The target is a DUF4365 domain-containing protein from Lactobacillales, possibly a single domain of it: MKTKLTKQLESTLYQYCLEQGAYVVEEVAMPADKGIVDTLSYQQLPDGQIEWRCYELKVTKADFHSKAKLSFIGHYNYFVLPQQLYLEVQSEIPDHIGVLIYRAFDQRALELAPQPLRTSGFLTVAKKAQRQDLQVEQTPLISHFITSLFVRSIKPSV

The starting binder is a nanobody (VHH): QVQLVESGGGSVQAGGSLRLSCAASGQTSSIRIMGWFRQAPGKEREGVAALFYSLGRTYYADSVKGRFTVSLDNAKNTVYLQMNSLKPEDTALYYCAAKVFKRRRRGNVIQKSYWGQGTQVTVSA

Here is the predicted structure of the unmutated complex.
Amino acid sequence: MKTKLTKQLESTLYQYCLEQGAYVVEEVAMPADKGIVDTLSYQQLPDGQIEWRCYELKVTKADFHSKAKLSFIGHYNYFVLPQQLYLEVQSEIPDHIGVLIYRAFDQRALELAPQPLRTSGFLTVAKKAQRQDLQVEQTPLISHFITSLFVRSIKPSV
Amino acid sequence: QVQLVESGGGSVQAGGSLRLSCAASGQTSSIRIMGWFRQAPGKEREGVAALFYSLGRTYYADSVKGRFTVSLDNAKNTVYLQMNSLKPEDTALYYCAAKVFKRRRRGNVIQKSYWGQGTQVTVSA
């Protein structure tokens, strides 16, 4: 069962990716069944190129140091962390892996908002990811992504 | 609200061709991707082809590459799947699906999928 903070990060990240114009799927198994990406996004660039971004969500120091396999196979790969956790682990993050930090809206901001806020907080870029080559073949990745993108919409709406 | 209606299914001998149609109606301007899926008896639904509207980019599963072509008629809001050199393993119920992005009041964006009811394709040896 996921913690409340984990769900808050997931929802905030999902909206972040959608607002960037990306297509987004959560909990995607990678080829060879060696890992699951917490959030995978597909974005077409103005020049027609495709960018794949992988996001791994960690909410506690124990979670960050766990032996769970990380699937950083995309062109850009990010940790998504609460701000407090980032302060604790930032020196442990490889140079090529980026960081989005989650900050909750404070109670005053929630009370003053002219409309209900879409998420419990927001993300800021603490460190930009460096581009790498795609670490899996693109054709199987696209197939997995498209299937997951459409199939996930079928079941939860009932 | 988007409604999708498939047509063009039927029976054909191996080596033959069929053209499926998927007519979209309703709030069609919000469609970002149209996809074709299929499900054979006892198997999971699988992606066959997709068309990404903004860039005209297409995707094909390896099993159909070179034999199937997806295309769009914007005037009719209709997506086609031309299936050539059909094989018995292409036998399945074929579904059209649309992925939309909706901007709700003041910037809230959601992704939603709509599905047709499917059209049967049967390829005999």

Residues are numbered sequentially along each chain, not by an antibody scheme. All contacts and binding effects here are predicted from computed structures rather than measured.

The site on the target combines helix residues (Tyr14, Leu18, Ile146, Leu149, Phe150), strand residues (Tyr23, Tyr42, Gln44) and loop residues (Arg118, Ser153). The nanobody's CDR1 lies against target Tyr23, CDR2 reaches from Gln44 to Ile146, and CDR3 covers Leu18, Arg118 and, together with framework residues, Phe150. Each mutant is made from the best design so far, called the parent, and compared with it.

## Mutant 1: Q111W

Q: What does Q111W, in CDR3, do to binding?

A: Predicted binding is reduced. Gln111 rests on target Leu18 and hydrogen-bonds to Tyr14 and the Val24 backbone. The mutant cannot be placed reliably on the target, but a bulky indole probably fails to reproduce the amide's bonds. The parent stays.

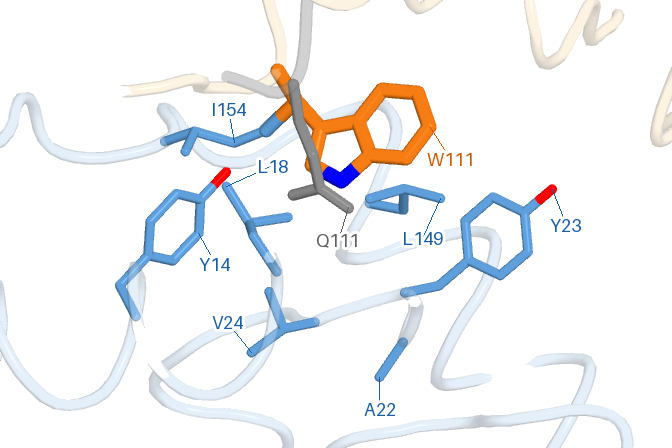
Q111W near target Tyr14, Leu18 and Val24, with the old side chain gray, the new one orange and target residues blue. Each close-up shows one of several predicted models, with close polar atoms joined by dashes; the text goes by what most predictions agree on, which may be fewer bonds.

## Mutant 2: A98W

Q: How does A98W, near the start of CDR3, fare?

A: It ranks worse and is dropped. Ala98 only grazes target Phe150. Tryptophan may be too large for the base of the loop, though the mutant's modelled complex is too uncertain to show this.

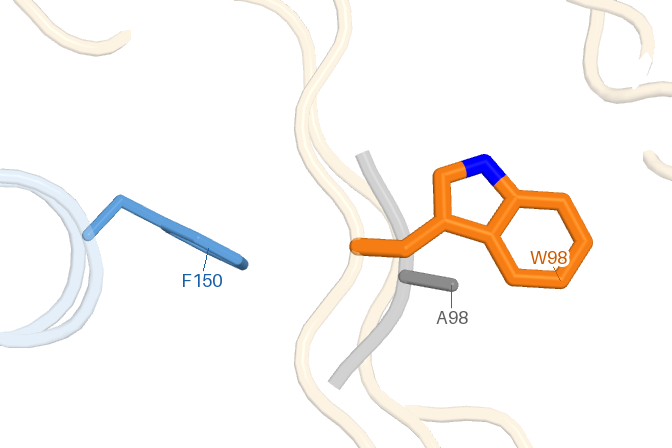
A98W beside target Phe150.

## Mutant 3: Y59R and R106I

Q: What follows from pairing Y59R in CDR2 with R106I in CDR3?

A: The mutant is a poorer predicted binder. Tyr59 lies against target Ile142, Ser143 and Ile146 and hydrogen-bonds to Ser143, while binder Arg106 just brushes target Arg118. A charge may suit that largely nonpolar helix face poorly, but no dependable pose emerges and the two effects cannot be separated. Neither substitution is kept.

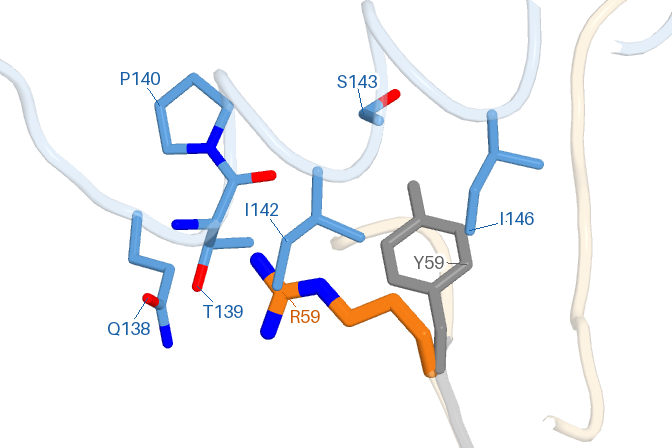
Y59R, laid onto the parent's pose, near target Ile142, Ser143 and Ile146.

## Mutant 4: A97M and F101K

Q: How do the CDR3 substitutions A97M and F101K act together?

A: This mutant is predicted to bind more weakly, so the parent stands. Ala97 sits against target Phe150, and binder Phe101 covers target Leu18 and Tyr23. Methionine could crowd the first spot, and lysine could put a charge on the hydrophobic second. The new contacts are uncertain, and either substitution may be responsible.

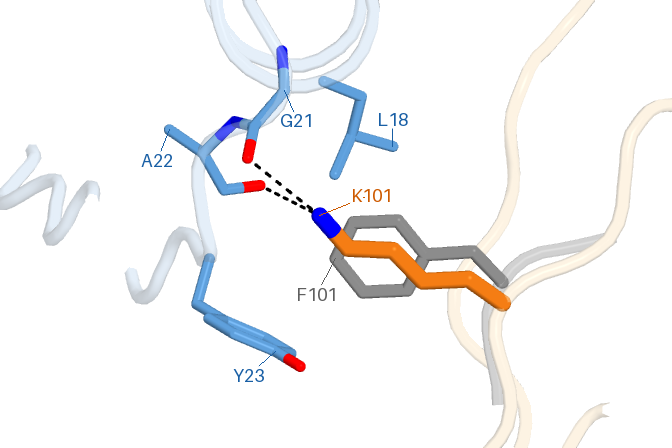
F101K near target Leu18 and Tyr23.

## Mutant 5: L55D and R106E

Q: What happens with L55D in CDR2 and R106E in CDR3?

A: Predicted binding is greatly improved, and this mutant becomes the parent. Leu55 simply leans on target Gln44, whereas Asp55 hydrogen-bonds to it, as binder Ser54 now does too. Glu106 lightly touches target Pro116 and Arg118, and binder Tyr59 stops packing against target Ser143.

A polar partner plausibly suits the Gln44 amide, and reversing the charge at binder position 106 may relieve repulsion from Arg118. Because the substitutions arrive together, neither can be given the credit alone.

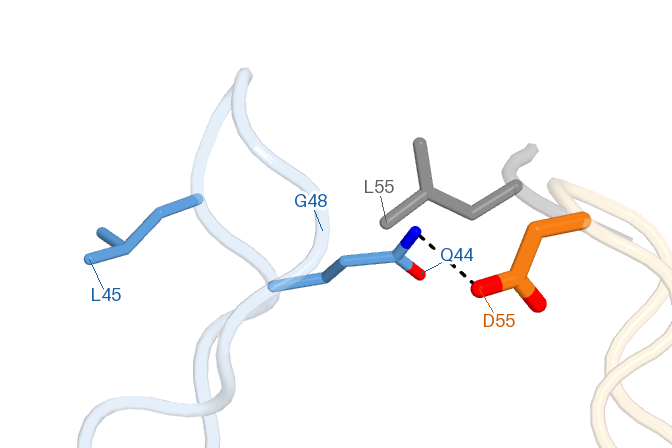
L55D near target Gln44, Leu45 and Gly48.

## Mutant 6: F52S

Q: What is the effect of F52S in CDR2?

A: The mutant ranks far worse. The Phe52 ring nestles among target Tyr23, Tyr42 and Ile146. A small, polar serine would presumably leave that hydrophobic patch uncovered, although the mutant's placement is unreliable. Phe52 stays.

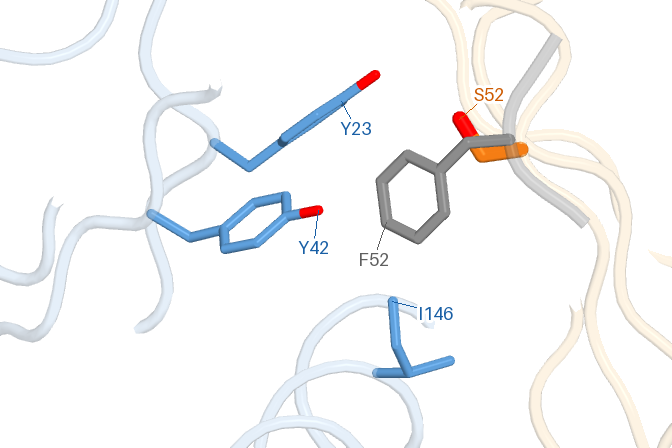
F52S near target Tyr23, Tyr42 and Ile146.

## Mutant 7: V109L

Q: How does V109L, in CDR3, compare with the parent?

A: It is predicted to bind more tightly and is carried forward. Leu109 preserves valine's backbone hydrogen bond to target Gln15 and its contact with Leu18, and also reaches Glu19. The longer side chain seems to cover more of this helix without disturbing the backbone bond.

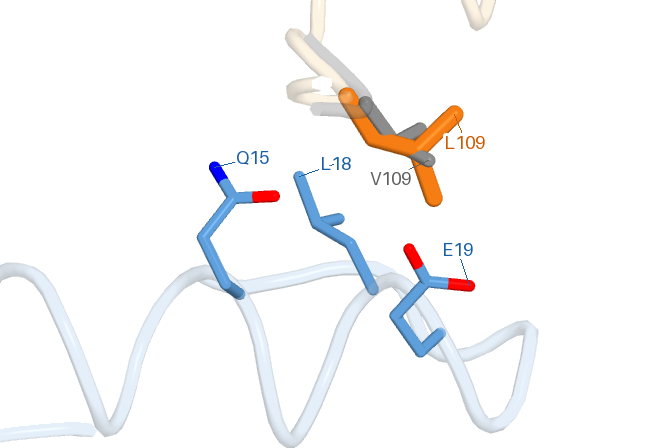
V109L near target Gln15, Leu18 and Glu19.

## Mutant 8: D55T

Q: What does D55T do in CDR2?

A: Predicted binding is essentially unchanged, so Asp55 remains. Thr55 still hydrogen-bonds to target Gln44 and also packs against it. Binder Arg57 gains a bond to Gln44 as binder Ser54 loses one. The negative charge at position 55 appears dispensable.

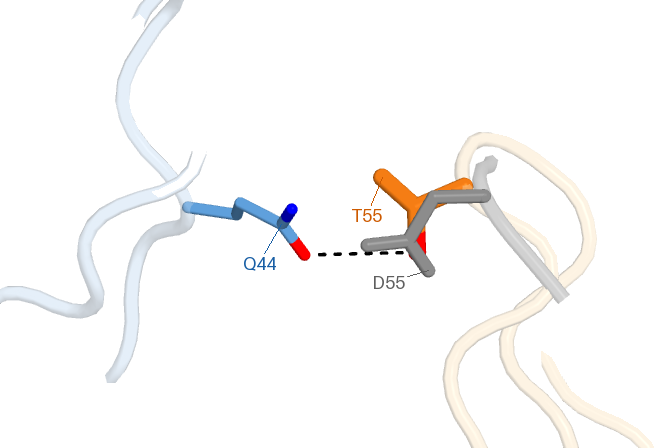
D55T beside target Gln44.

## Mutant 9: Q111Y

Q: Where does Q111Y, in CDR3, rank?

A: It ranks far worse and is discarded. In this parent, Gln111 hydrogen-bonds to target Tyr14 through both backbone and side chain, bonds to the Val24 backbone, and touches Leu18 and Val24. Tyr111 lies against target Tyr14, Leu18, Val24 and Leu149 but makes none of those bonds. Taken with Q111W, this suggests that aromatic bulk cannot replace a well-placed amide here.

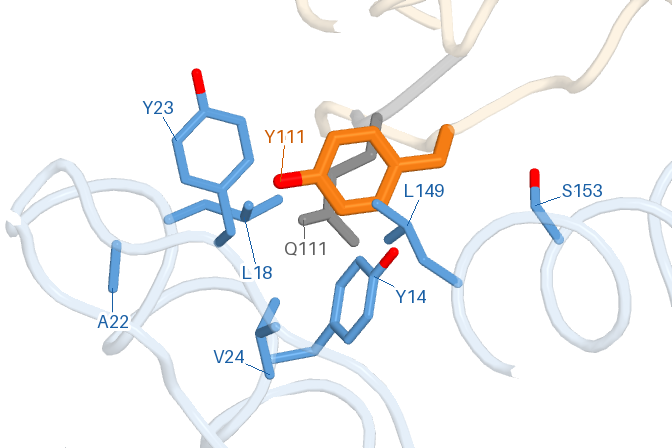
Q111Y near target Tyr14, Leu18, Val24 and Leu149.

## Mutant 10: I33V and R103Y

Q: What results from I33V in CDR1 with R103Y in CDR3?

A: Predicted binding is reduced, and the parent is retained. Val33 keeps isoleucine's contacts with target Tyr23 and Phe150. The parent's Arg103 forms a salt bridge with target Glu19, despite lying near the positive Arg118, whereas Tyr103 finds no lasting partner. Packing also disappears between binder Asn108 and target Arg118, and between binder Leu109 and target Glu19. The lost salt bridge is a plausible cause, but the smaller valine may contribute.

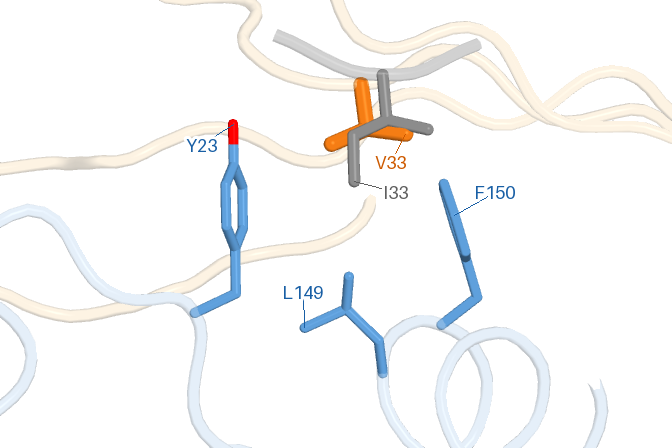
I33V near target Tyr23, Leu149 and Phe150.

## Mutant 11: G107D

Q: How does the design respond to G107D in CDR3?

A: It is predicted to bind much more weakly, so Gly107 stays. Glycine's backbone hydrogen-bonds to target Arg118, while Asp107 merely skims target Glu19 and Pro116. Binder Arg103 also loses its salt bridge to Glu19. An acid near an arginine looks attractive, but the loop may need a shape that glycine adopts more easily.

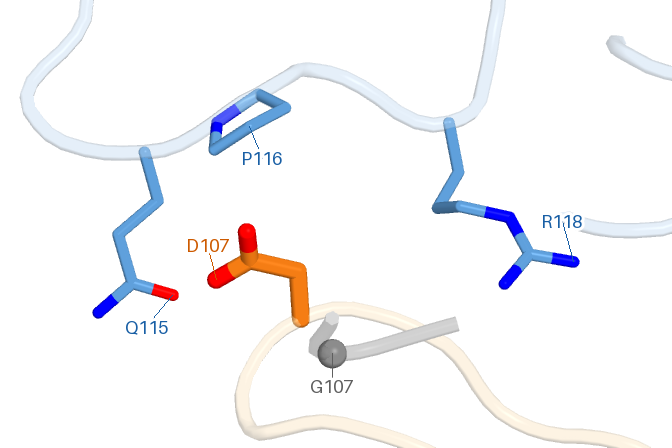
G107D near target Gln115, Pro116 and Arg118.

## Mutant 12: D55N

Q: What comes of D55N, which turns a CDR2 acid into an amide?

A: The mutant ranks about level with the parent and is not adopted. Asn55 hydrogen-bonds to target Gln44 just as Asp55 does. Aspartate, threonine and asparagine all make this bond, which may explain why they fare alike.

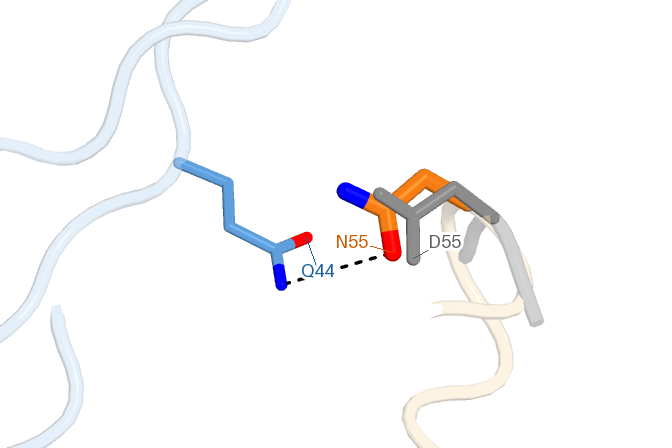
D55N beside target Gln44.

## Mutant 13: I33A and G107A

Q: What do I33A in CDR1 and G107A in CDR3 produce?

A: They give a poorer predicted binder, and neither is kept. Ala33 holds on to target Phe150 but no longer reaches Tyr23. Ala107 touches target Arg118 without glycine's backbone hydrogen bond.

Other contacts shift as well. The backbones of binder Arg32 and Ser54 gain bonds to target Tyr23, and binder Phe52 meets target Phe145. Meanwhile, binder Ser54 and Asp55 lose their bonds to target Gln44, and binder Gln111 stops packing against target Val24. The gains apparently do not cover the losses, and either substitution could be the cause.

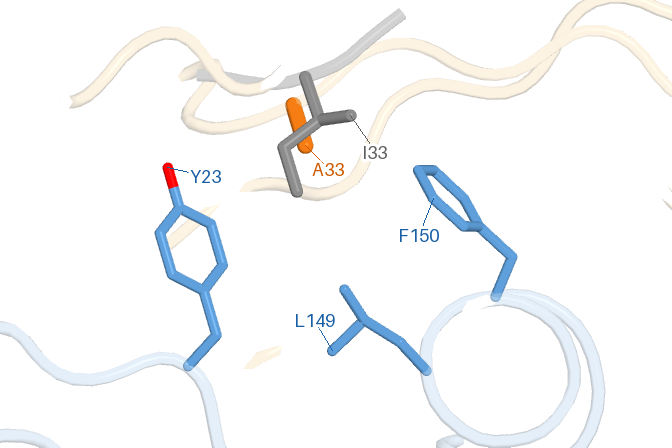
I33A near target Tyr23, Leu149 and Phe150.

## Mutant 14: S113Y

Q: What is the outcome of S113Y, late in CDR3?

A: Predicted binding is sharply reduced. The parent's Ser113 hydrogen-bonds to target Ser153. Tyrosine carries its hydroxyl much farther out on a ring that may not fit, though there is no trustworthy model of the mutant complex to confirm this. Serine remains.

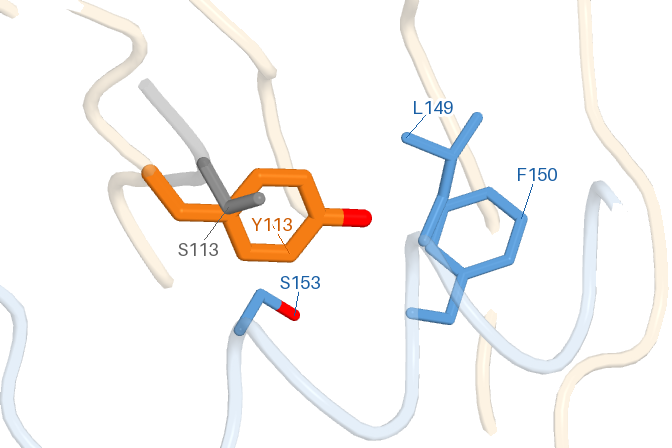
S113Y near target Leu149, Phe150 and Ser153.

## Mutant 15: Y59N

Q: How does Y59N, in CDR2, fare?

A: It is predicted to bind about as tightly as the parent, which stands. Tyr59 contacts target Ile142 and Ile146. Asn59 keeps both, adds Ser143, and hydrogen-bonds to Ser143 and the Thr139 backbone, while binder Asp55 gains packing against target Gln44. The added contacts bring no clear benefit, perhaps because the new hydrogen bonds only replace bonds to water.

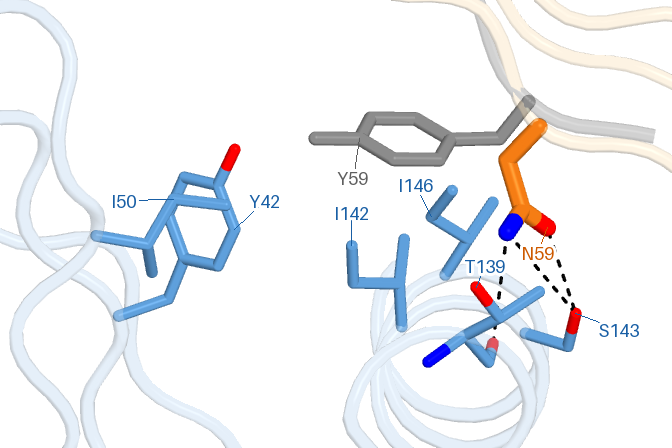
Y59N near target Thr139, Ile142, Ser143 and Ile146.

## Mutant 16: K99L

Q: What does K99L do in CDR3?

A: It gives a better predicted binder, which becomes the parent. Lys99 lies along target Leu149 and Phe150 and hydrogen-bonds to the Leu149 backbone. Leu99 gives up that bond, keeps the packing and adds target Tyr23. Binder Phe37 now also touches target Thr147, and binder Ser113 touches target Phe150. These hydrophobic surroundings probably favor a nonpolar side chain over a charge that must shed water.

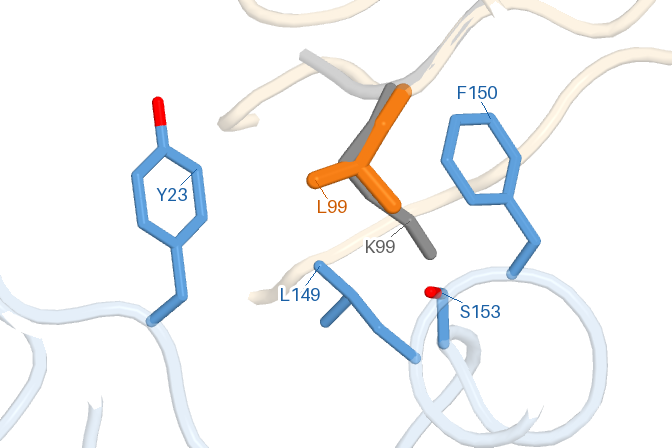
K99L near target Tyr23, Leu149 and Phe150.

## Mutant 17: R32N

Q: What is the effect of R32N in CDR1?

A: Predicted binding is about the same, and Arg32 is retained. Both side chains rest against target Tyr23, so that contact seems not to need arginine. Elsewhere, binder Ile110 and Lys112 meet target Pro156, and Lys112 bonds to the backbone of target Ile154, without evident benefit.

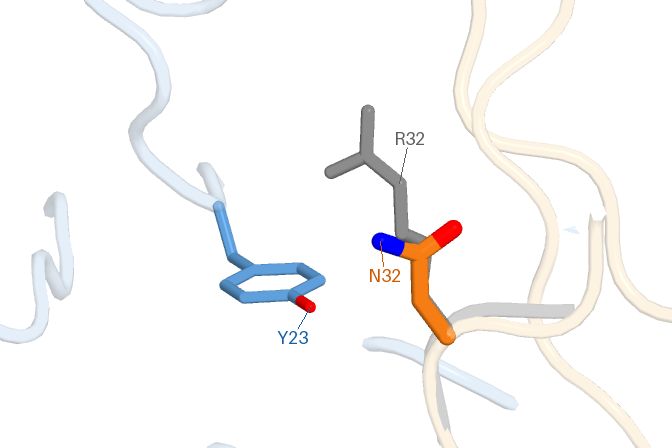
R32N beside target Tyr23.

## What this target wants from a binder

The best design is mutant 16, which carries L55D, K99L, R106E and V109L. It ranks far better than the starting nanobody, and its interface is predicted with confidence.

Its sequence is: QVQLVESGGGSVQAGGSLRLSCAASGQTSSIRIMGWFRQAPGKEREGVAALFYSDGRTYYADSVKGRFTVSLDNAKNTVYLQMNSLKPEDTALYYCAALVFKRRREGNLIQKSYWGQGTQVTVSA

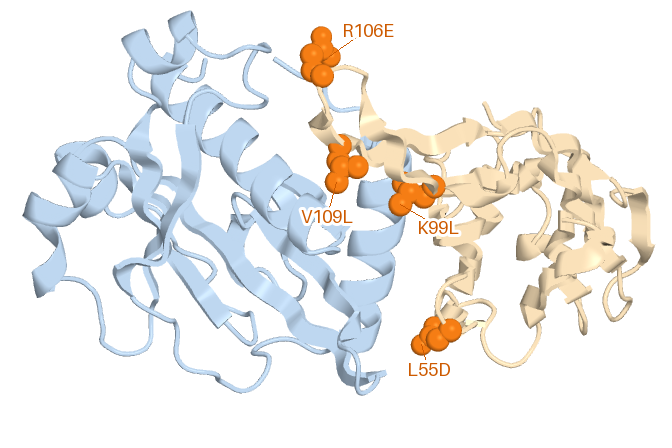
The final complex, with the target pale blue, the binder pale orange and the side chains that differ from the start as orange spheres.

The predictions favor a hydrophobic center over target Leu18, Tyr23, Ile146, Leu149 and Phe150. The binder supplies it with an aromatic ring at 52 and leucines at 99 and 109. Its Ile33 and Phe101 also lie there, though they are changed only in double mutants, and the untested framework residues Phe37 and Trp115 help cover target Phe150.

Around that center, the predictions favor well-placed polar groups on the binder: glutamine at 111 for target Tyr14 and Val24, a small serine at 113, and probably arginine at 103 for target Glu19. A hydrogen-bonding residue at 55, facing target Gln44, is favored in combination with glutamate at 106, near target Arg118. Position 55 accepts aspartate, threonine or asparagine, and positions 32 and 59 tolerate asparagine.

The predictions disfavor large aromatic side chains at binder positions 98, 111 and 113, a small polar residue at 52, and replacement of Gly107, most clearly by aspartate. Less certainly, they also disfavor positive charges at 59 and 101.